# Shaping a minibinder for holo-[acyl-carrier-protein] synthase

A methionine juts from a β-strand of holo-[acyl-carrier-protein] synthase from Gordonia, our target. Around it lies a sheet surface of valine, isoleucine and alanine, bordered by polar and charged residues. Every structure and every effect on binding described here is computed rather than measured.

Target sequence: MSVVGVGIDMVSVPEFSEQLSTPGSTFIGHFSVGERRDVADRTGDGARNLAARWAAREAVIKAWSSSRFGLPPLLPETAVNEVEIQTDAHGRPRVRLHGDLANAIGHLQIHVSLTHDGDMAAAVAVLEERPAD

Starting binder, 64 residues: MRRRRRRLARKIERALFKYRKEMMKALKKLPPNPSPEERARVMAQLERLARRAMREIEEIRREQ

This is the structural model for those sequences.
């Protein structure tokens, strides 16, 4: 197995929240009803957790873009819409891909790690070749 | 082959865990509402840490 690319992103939680609240924005469409409810509740880490997921989505896109150094960009700006970050009951993240992005990189093993502290969230994504079997 | 793959996966997971901790430490250096310059400095630090993690992962696989 070999690493194909590494991506990193850092997101401001207040700026993320402001963007999510902007009237007429398509930004809110990147998130499920449940995710939007968690942010709106504001009784916990909802906004920070969602910002960390957004950072992870962006990190995946950056990891793929960096793997294509010297080649034309193939992904539209909307490719981030095709990355979904899920978490299990224990908080472990998993990446699910959709659409054209799934066709392009669904054959890769994707690892993500995400965190937040204070007003910032950050994530790293590593893309690896899957074993041949 | 399955045992070797599981050993590799655990080593890679440990490397990512170390990077996560370093990432959290870097975020703790930022004040509330950090300036663009402060964000850029921490982002550059995170990028350096990611490159170190990537090299460690490549070395882990080379040992096999």
């Amino acid at each position: 197995m070999s690493v194909v690319g590494v991506g990193i992103d850092m997101v401001s939680v207040p700026e993320f929240s402001e963007q999510l609240s902007t009237p007429g924005s398509t930004f809110i469409g990147h998130f499920s009803v449940g995710e939007r409810r968690d942010v709106a509740d504001r009784t916990g880490d909802g906004a920070r957790n969602l910002a960390a997921r957004w950072a992870a989505r962006e990190a995946v896109i950056k990891a793929w873009s960096s793997s294509r150094f010297g080649l034309p960009p193939l992904l539209p700006e909307t490719a981030v819409n095709e990355v979904e970050i899920q978490t299990d009951a224990h908080g472990r993240p998993r990446v699910r891909l959709h659409g054209d992005l799934a066709n392009a990189i669904g054959h890769l093993q994707i690892h993500v790690s995400l965190t937040h502290d204070g007003d910032m969230a950050a994530a790293v994504a590593v893309l690896e070749e899957r074993p041949a079997d | 082959m399955r045992r070797r793959r599981r050993r590799l996966a655990r080593k890679i997971e440990r490397a990512l865990f170390k990077y996560r901790k370093e990432m959290m430490k870097a975020l703790k250096k930022l004040p509330p509402n950090p300036s663009p310059e402060e964000r850029a400095r921490v982002m550059a630090q995170l990028e350096r840490l990611a490159r170190r993690a990537m090299r460690e992962i490549e070395e882990i696989r080379r040992e096999q």

The binder lays two helices, joined by a loop, across this sheet. Each mutant is made from the best design so far and compared with it. Residues belong to the binder unless marked as the target's.

## 1. L8T, M23Q, L27K and R61S

Briefly, what do L8T, M23Q, L27K and R61S together do to binding?

Prediction: They impair it severely. In the starting design, Met23 and Leu27 of helix 1 rest on the sheet around target Ala122. Arg61 of helix 2 meets target Ser2, while Leu8 has no steady partner. The mutant cannot be placed reliably, plausibly because polar and charged groups are costly to bury where nonpolar ones sat. The starting design stays.

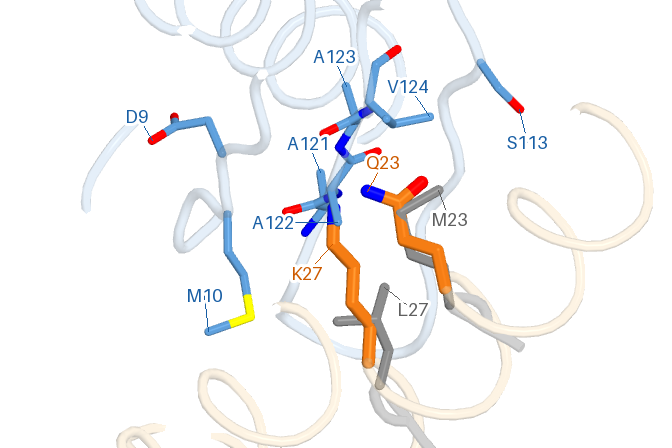
L27K and M23Q laid onto the earlier pose, with old side chains gray, new ones orange, and target residues including Met10, Ser113 and Ala122 blue. Here and below, any dashes link polar atoms that lie close in one sampled model; the text goes by what most predictions agree on, which may be fewer bonds.

## 2. L16M

Is L16M favourable or unfavourable for binding?

Prediction: Strongly favourable. Leu16, in helix 1, leans on target His111. Met16 keeps that contact, reaches target Val112 and makes a backbone hydrogen bond with target Ser113. Its longer, unbranched side chain probably fits this strand better. Elsewhere, Glu13 gains a salt bridge to target Arg92, while Arg5 and Leu30 lose touch with target Pro131 and Met10, respectively. L16M is carried forward.

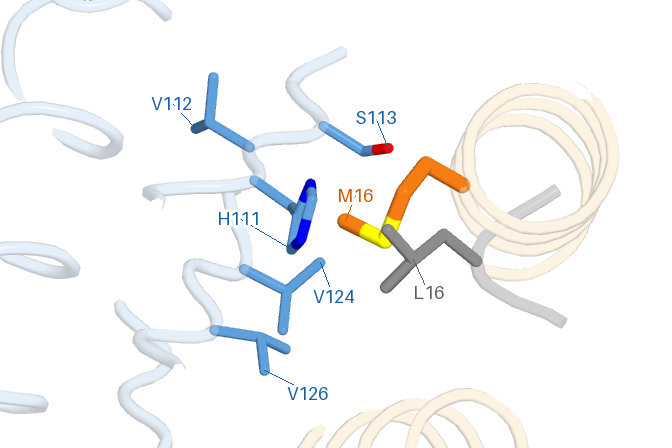
L16M beside target His111, Val112 and Ser113.

## 3. R20A and N33G

Can you tell whether R20A with N33G improves or worsens binding?

Prediction: The pair worsens it. Before and after, position 20 in helix 1 only grazes target Ser113 to Thr115, and loop position 33 only grazes target Asp119. Met16 even gains packing against target Ser113, so the contacts do not explain the decline. Neither mutation is kept.

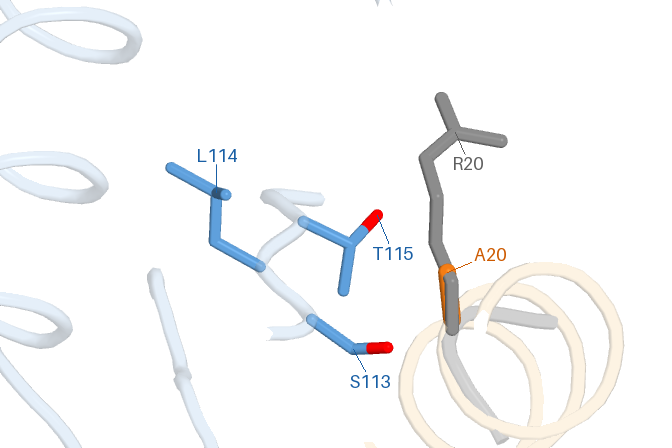
R20A near target Ser113, Leu114 and Thr115.

## 4. M16G and I57Y

Would M16G with I57Y be a step backward for this binder?

Prediction: Yes, a large one. Met16 lies along target His111 to Ser113, and Ile57 of helix 2 sits against target Val3 and Val126. The mutant finds no dependable pose. Glycine removes a packing side chain and tyrosine may crowd the valines, so either could be responsible. Both are dropped.

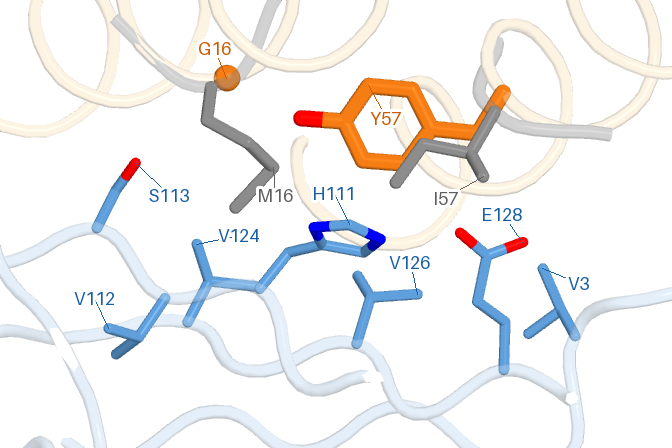
I57Y and M16G laid onto the earlier pose, with target Val3, His111 and Val126.

## 5. R5H, I12H, A50M and M54V

In short, how do R5H, I12H, A50M and M54V affect binding?

Prediction: They impair it greatly, and the binder sits differently. In helix 1, Arg5 contacts target Asp133 and Ile12 contacts target His111, but neither new histidine finds a lasting partner. In helix 2, Ala50 only skims the sheet, whereas Met50 spreads across it from target Ile8 to Thr115. Position 54 moves from target Val3 and Val6 to target Met10 and Met120. Extra bulk at 50 may be incompatible with the earlier pose. Nothing is kept.

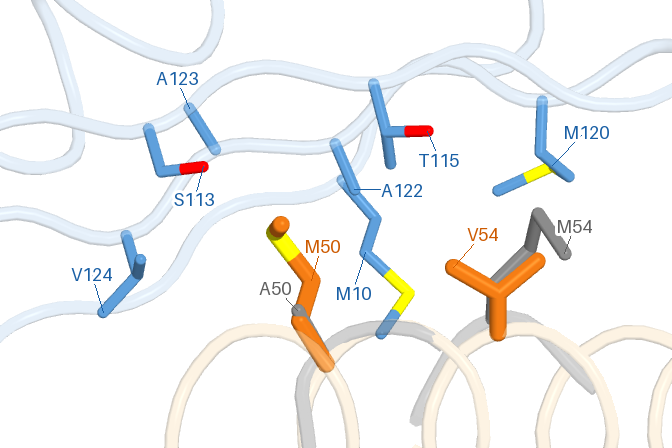
A50M and M54V, with the old binder laid onto the new pose, near target Met10, Met120 and Val124.

## 6. L27A, L30V, L46R and E58A

Are L27A, L30V, L46R and E58A together favourable or unfavourable?

Prediction: Very unfavourable. Leu27, Leu30 and Leu46 between them cover target Ile8, Met10 and Met120, while Glu58 touches target Met1 and Val3. No trustworthy placement emerges for the mutant. Shrinking two leucines and swapping another for a charged residue probably undoes this hydrophobic cluster. The set is discarded.

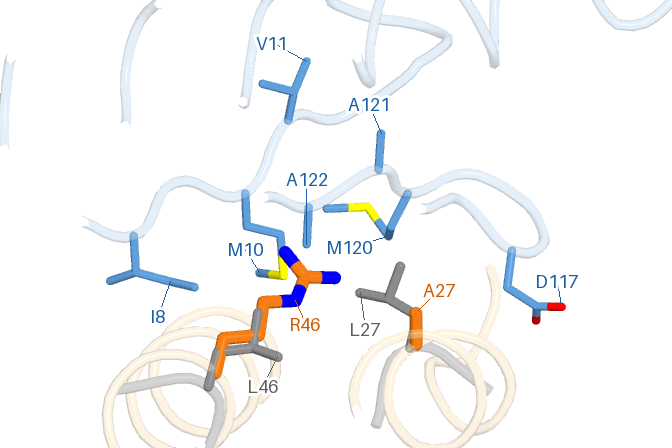
L27A and L46R laid onto the earlier pose, around target Ile8, Met10 and Met120.

## 7. K28G and M43V

Does K28G with M43V improve or worsen binding to the target?

Prediction: It worsens it considerably. Lys28, late in helix 1, forms a salt bridge with target Asp117, where glycine offers only a backbone hydrogen bond. Met43 in helix 2 spans target Ile8 and Met10, but the shorter valine reaches only the methionine. Leu30 and Val42 also close in on target Met10, apparently without making up for the losses. Neither mutation is retained.

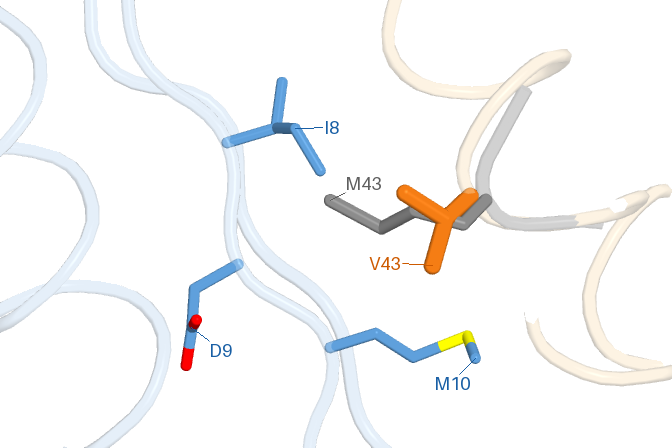
M43V beside target Ile8, Asp9 and Met10.

## 8. A9L and E13D

Would A9L with E13D set this binder back?

Prediction: No, it is a step forward. In helix 1, Ala9 has no steady contact, whereas Leu9 reaches target Gln109. The shorter Asp13 gives up the salt bridge that Glu13 makes with target Arg92. Nearby, Leu8 meets target Pro131, and Arg5 pairs with target Asp133 while approaching the like charge of target Arg130. The new contacts may outweigh the lost bridge. Both mutations are carried forward.

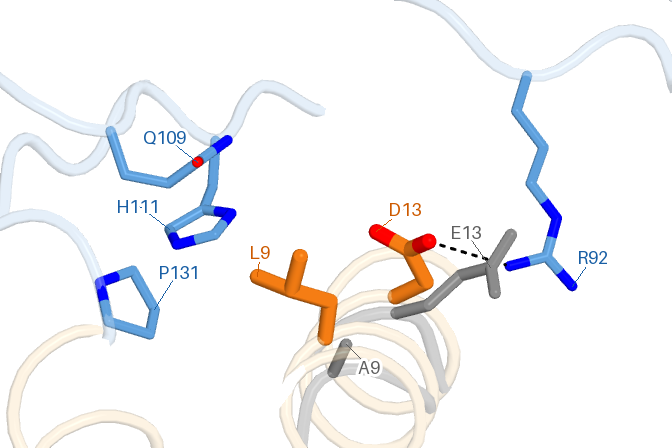
A9L and E13D with target Arg92, Gln109 and Pro131.

## 9. M43F

Briefly, what does M43F do to binding?

Prediction: It has essentially no effect. Like methionine, Phe43 covers target Ile8 and Met10, and it adds target Asp9. Glu47 takes over from Leu46 against target Ile8, while Met54 loses target Val6 and Ile57 loses target His111. Gains and losses seem to cancel, and the best design so far is unchanged.

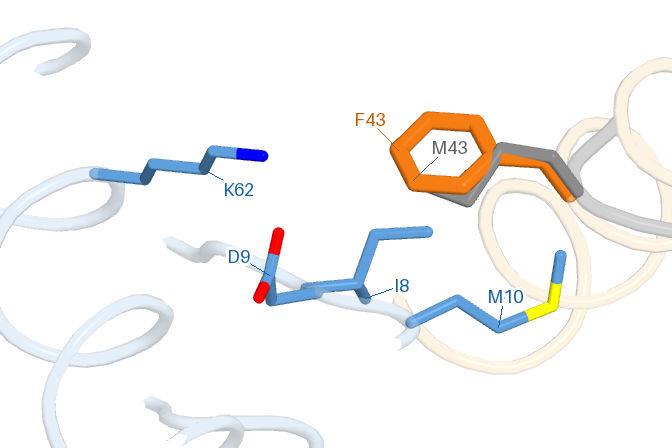
M43F with target Ile8, Asp9, Met10 and Lys62.

## 10. I57L

Is I57L favourable or unfavourable for binding?

Prediction: Unfavourable. Ile57 nestles among target Val3, His111 and Val126, and leucine retains only the last of these. Farther off, Leu8 loses target Pro131 and Leu30 gains target Met10. Since isoleucine and leucine are isomers, the position of the branch probably matters here. Ile57 stays.

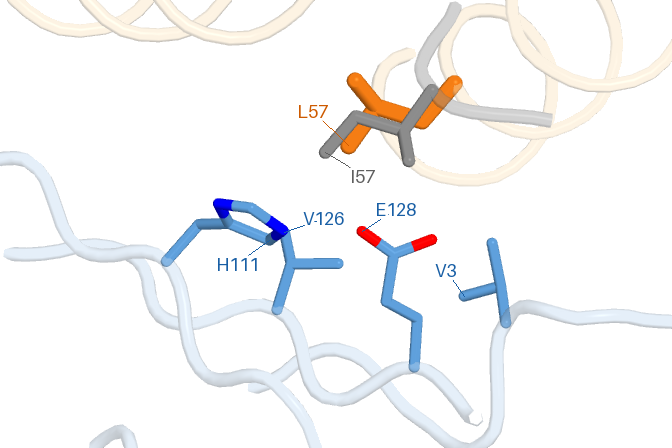
I57L among target Val3, His111 and Val126.

## 11. R5E, Y19N, M24K and M43F

Can you tell whether R5E, Y19N, M24K and M43F improve or worsen binding?

Prediction: They improve it. In helix 1, Tyr19 has no stable contact at this stage, but Asn19 hydrogen-bonds to target Ser113. Met24 rests on target Thr115, whereas Lys24 bonds to the backbone of target His116 and forms a salt bridge with target Asp117. Glu5 still touches target Pro131, shedding both arginine's bridge to target Asp133 and its closeness to target Arg130. Phe43 again adds target Asp9, and Met16 loses its backbone hydrogen bond.

M43F alone looks neutral, so the gain probably involves the helix 1 mutations, though none is isolated. All four are carried forward.

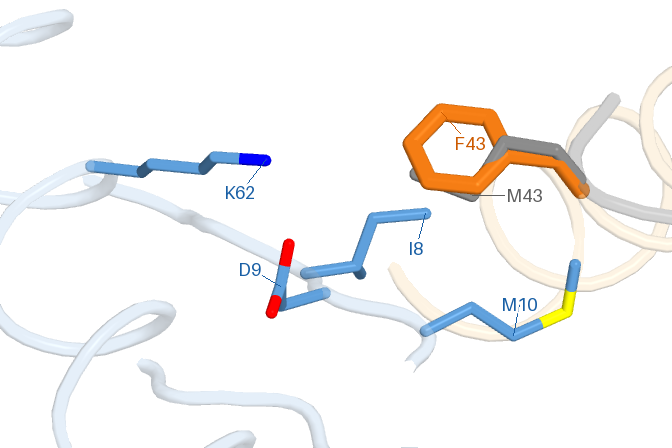
M43F in this mutant, next to target Ile8, Asp9 and Met10.

## 12. L46V

Would L46V be a step backward?

Prediction: No, more like standing still. Leu46 in helix 2 touches target Met10, and valine touches target Ile8 instead. Leu27 and Arg39 slip off target Met10 as Val42 moves onto it, and Asp13 gains a salt bridge to target Arg94. The cluster seems able to repack around a smaller nonpolar residue. Leu46 stays.

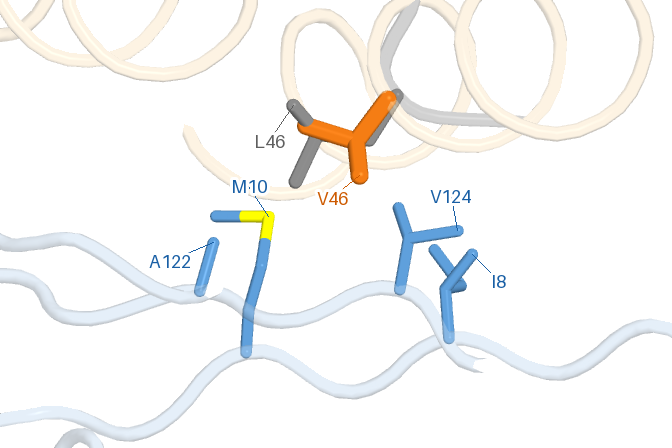
L46V near target Ile8, Met10 and Ala122.

## 13. L27H, N33Y, V42M and E47T

In short, how do L27H, N33Y, V42M and E47T affect binding?

Prediction: They impair it sharply. His27 hydrogen-bonds to the backbone of target Asp117 and Met120 but lacks leucine's packing against target Met10, His116, Ala121 and Ala122. Nearby, Lys24 loses its hydrogen bond and Lys28 its salt bridge. Tyr33 forfeits a backbone hydrogen bond with target Asp119 and Thr47 draws away from target Ile8, although Met42 gains target Met10. A polar ring in leucine's niche is one plausible cause. None is kept.

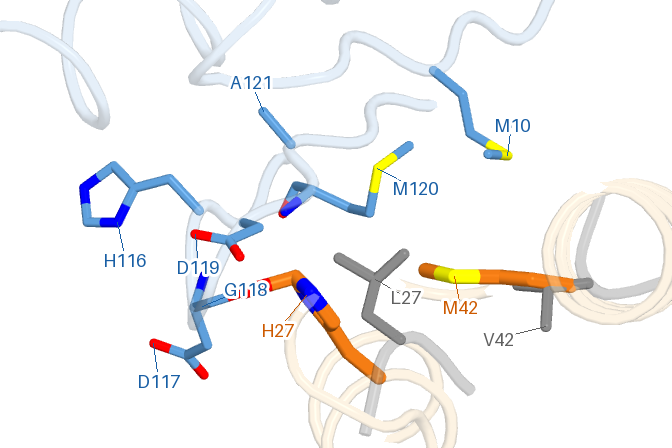
L27H and V42M with target Met10, Asp117 and Met120.

## 14. D13V

Is D13V favourable or unfavourable for binding?

Prediction: Neither; it looks neutral. In the best design so far, Asp13 does form a salt bridge with target Arg92, which valine merely brushes. Arg61 gains a hydrogen bond to target Gln109. Either that compensates or the bridge is worth little, as is common near solvent. Asp13 stays.

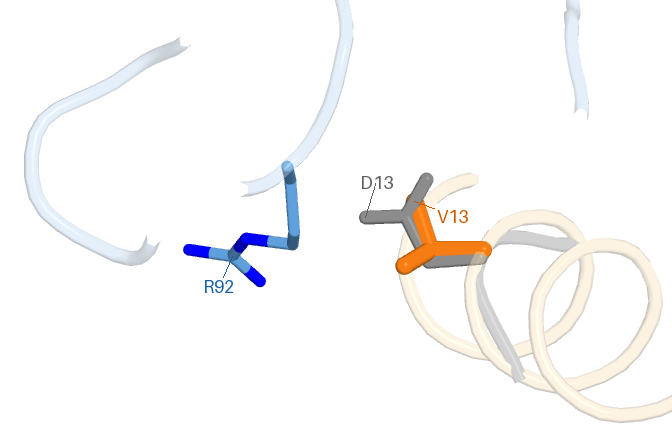
D13V opposite target Arg92.

## 15. N19L, A50W, E58Y and R61H

Do N19L, A50W, E58Y and R61H improve or worsen binding to the target?

Prediction: They worsen it greatly. Leu19 trades the hydrogen bond to target Ser113 for contact with target Val124. Ala50 touches that same valine, and tryptophan extends to target Val6 and Ile8. Tyr58 loses target Val3, and His61 meets target Met1 in place of target Ser2, Pro131 and the salt bridge to target Glu128. Met23 and Leu27 both lose some packing, suggesting that the large ring may prop the helices off the sheet. All four are dropped.

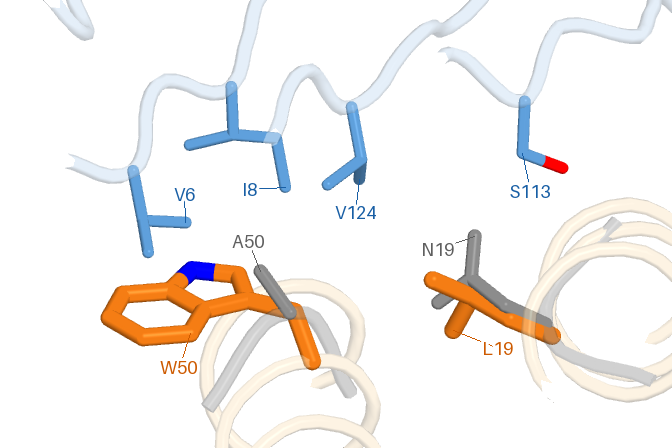
A50W and N19L with target Val6, Ile8, Ser113 and Val124.

## 16. R20A and M54A

Would R20A with M54A set the binder back?

Prediction: No, it roughly holds its ground. Position 20 only skirts target Ser113 to Thr115 with either side chain. Ala54 keeps methionine's contact with target Val3 but not with target Val6, and Lys24 settles against target Thr115. Both long side chains appear dispensable, which hints that N33G is the costlier part of mutant 3, although the background differs. Neither mutation is adopted.

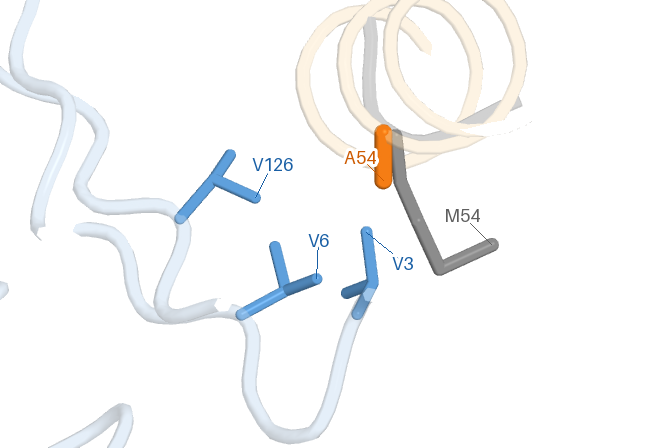
M54A near target Val3, Val6 and Val126.

## 17. K24N and L30F

Briefly, what do K24N and L30F do to binding?

Prediction: They have little or no effect. Asn24 keeps the bond to the backbone of target His116 and swaps the salt bridge with target Asp117 for a hydrogen bond to target Thr115. In the loop, Phe30 keeps target Met120 and adds target Met10, which Leu27 relinquishes, while Asn33 loses its bond with target Asp119. The exchanges appear to balance, and neither mutation is kept.

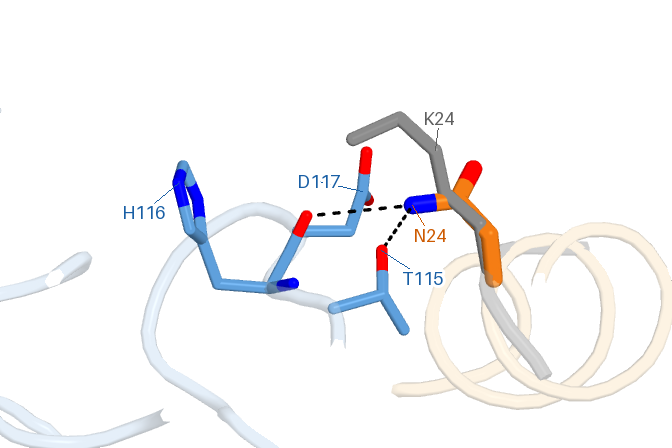
K24N beside target Thr115, His116 and Asp117.

## 18. K24G and E47L

Are K24G and E47L together favourable or unfavourable?

Prediction: Neither; they look neutral. Gly24 loses lysine's polar links to target His116 and Asp117, while Leu47 lies against target Ile8 as glutamate does. Those links may contribute little, or a more hydrophobic residue at 47 may offset their loss. The best design so far stands.

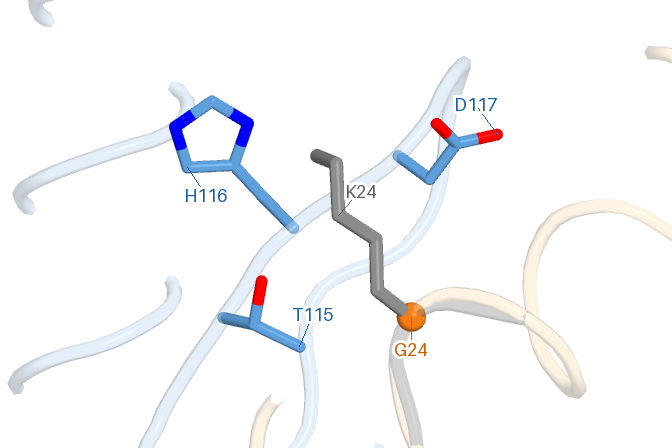
K24G near target Thr115, His116 and Asp117.

## The resulting design

The overall best is mutant 11, which carries R5E, A9L, E13D, L16M, Y19N, M24K and M43F. It is predicted to bind far better than the starting design, and its interface is modelled with confidence.

Final sequence: MRRRERRLLRKIDRAMFKNRKEMKKALKKLPPNPSPEERARVFAQLERLARRAMREIEEIRREQ

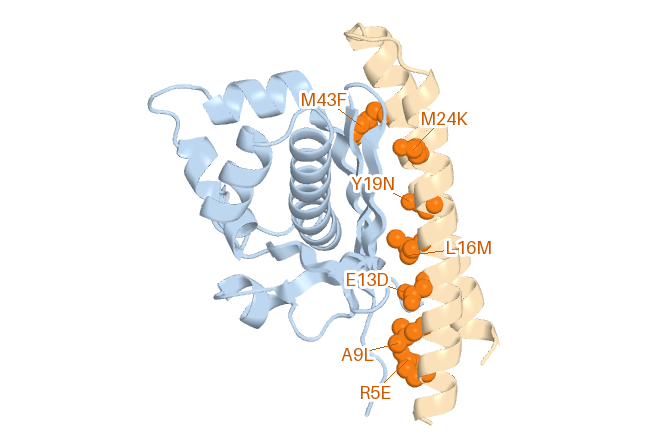
The whole final complex, with the target pale blue, the binder pale orange and the side chains that differ from the start as orange spheres.

## What this target wants from a binder

The predictions favour a close-fitting nonpolar face across the sheet. On helix 1, that means flexible Met16 along target His111 to Ser113, the clearest gain from a single mutation, with Met23 and Leu27 around target Ala122. On helix 2, it means methionine or phenylalanine at 43 and leucine or valine at 46 over target Ile8 and Met10, a small residue at 50, and β-branched Ile57 by target Val126.

Around this core, the favoured design places Leu9 at target Gln109, Asn19 at target Ser113, Lys28 at target Asp117 and Asn33 at target Asp119, though none is tested alone. Positions 13, 20, 24, 30, 47 and 54 each accept some substitution with little computed change.

The predictions argue against leucine at 57. With less certainty, because these mutations come in groups, they also argue against glycine at 16, 28 or 33, polar residues at 23 or 27, shorter side chains at 27 or 43, arginine at 46, and bulk at 50 or 57.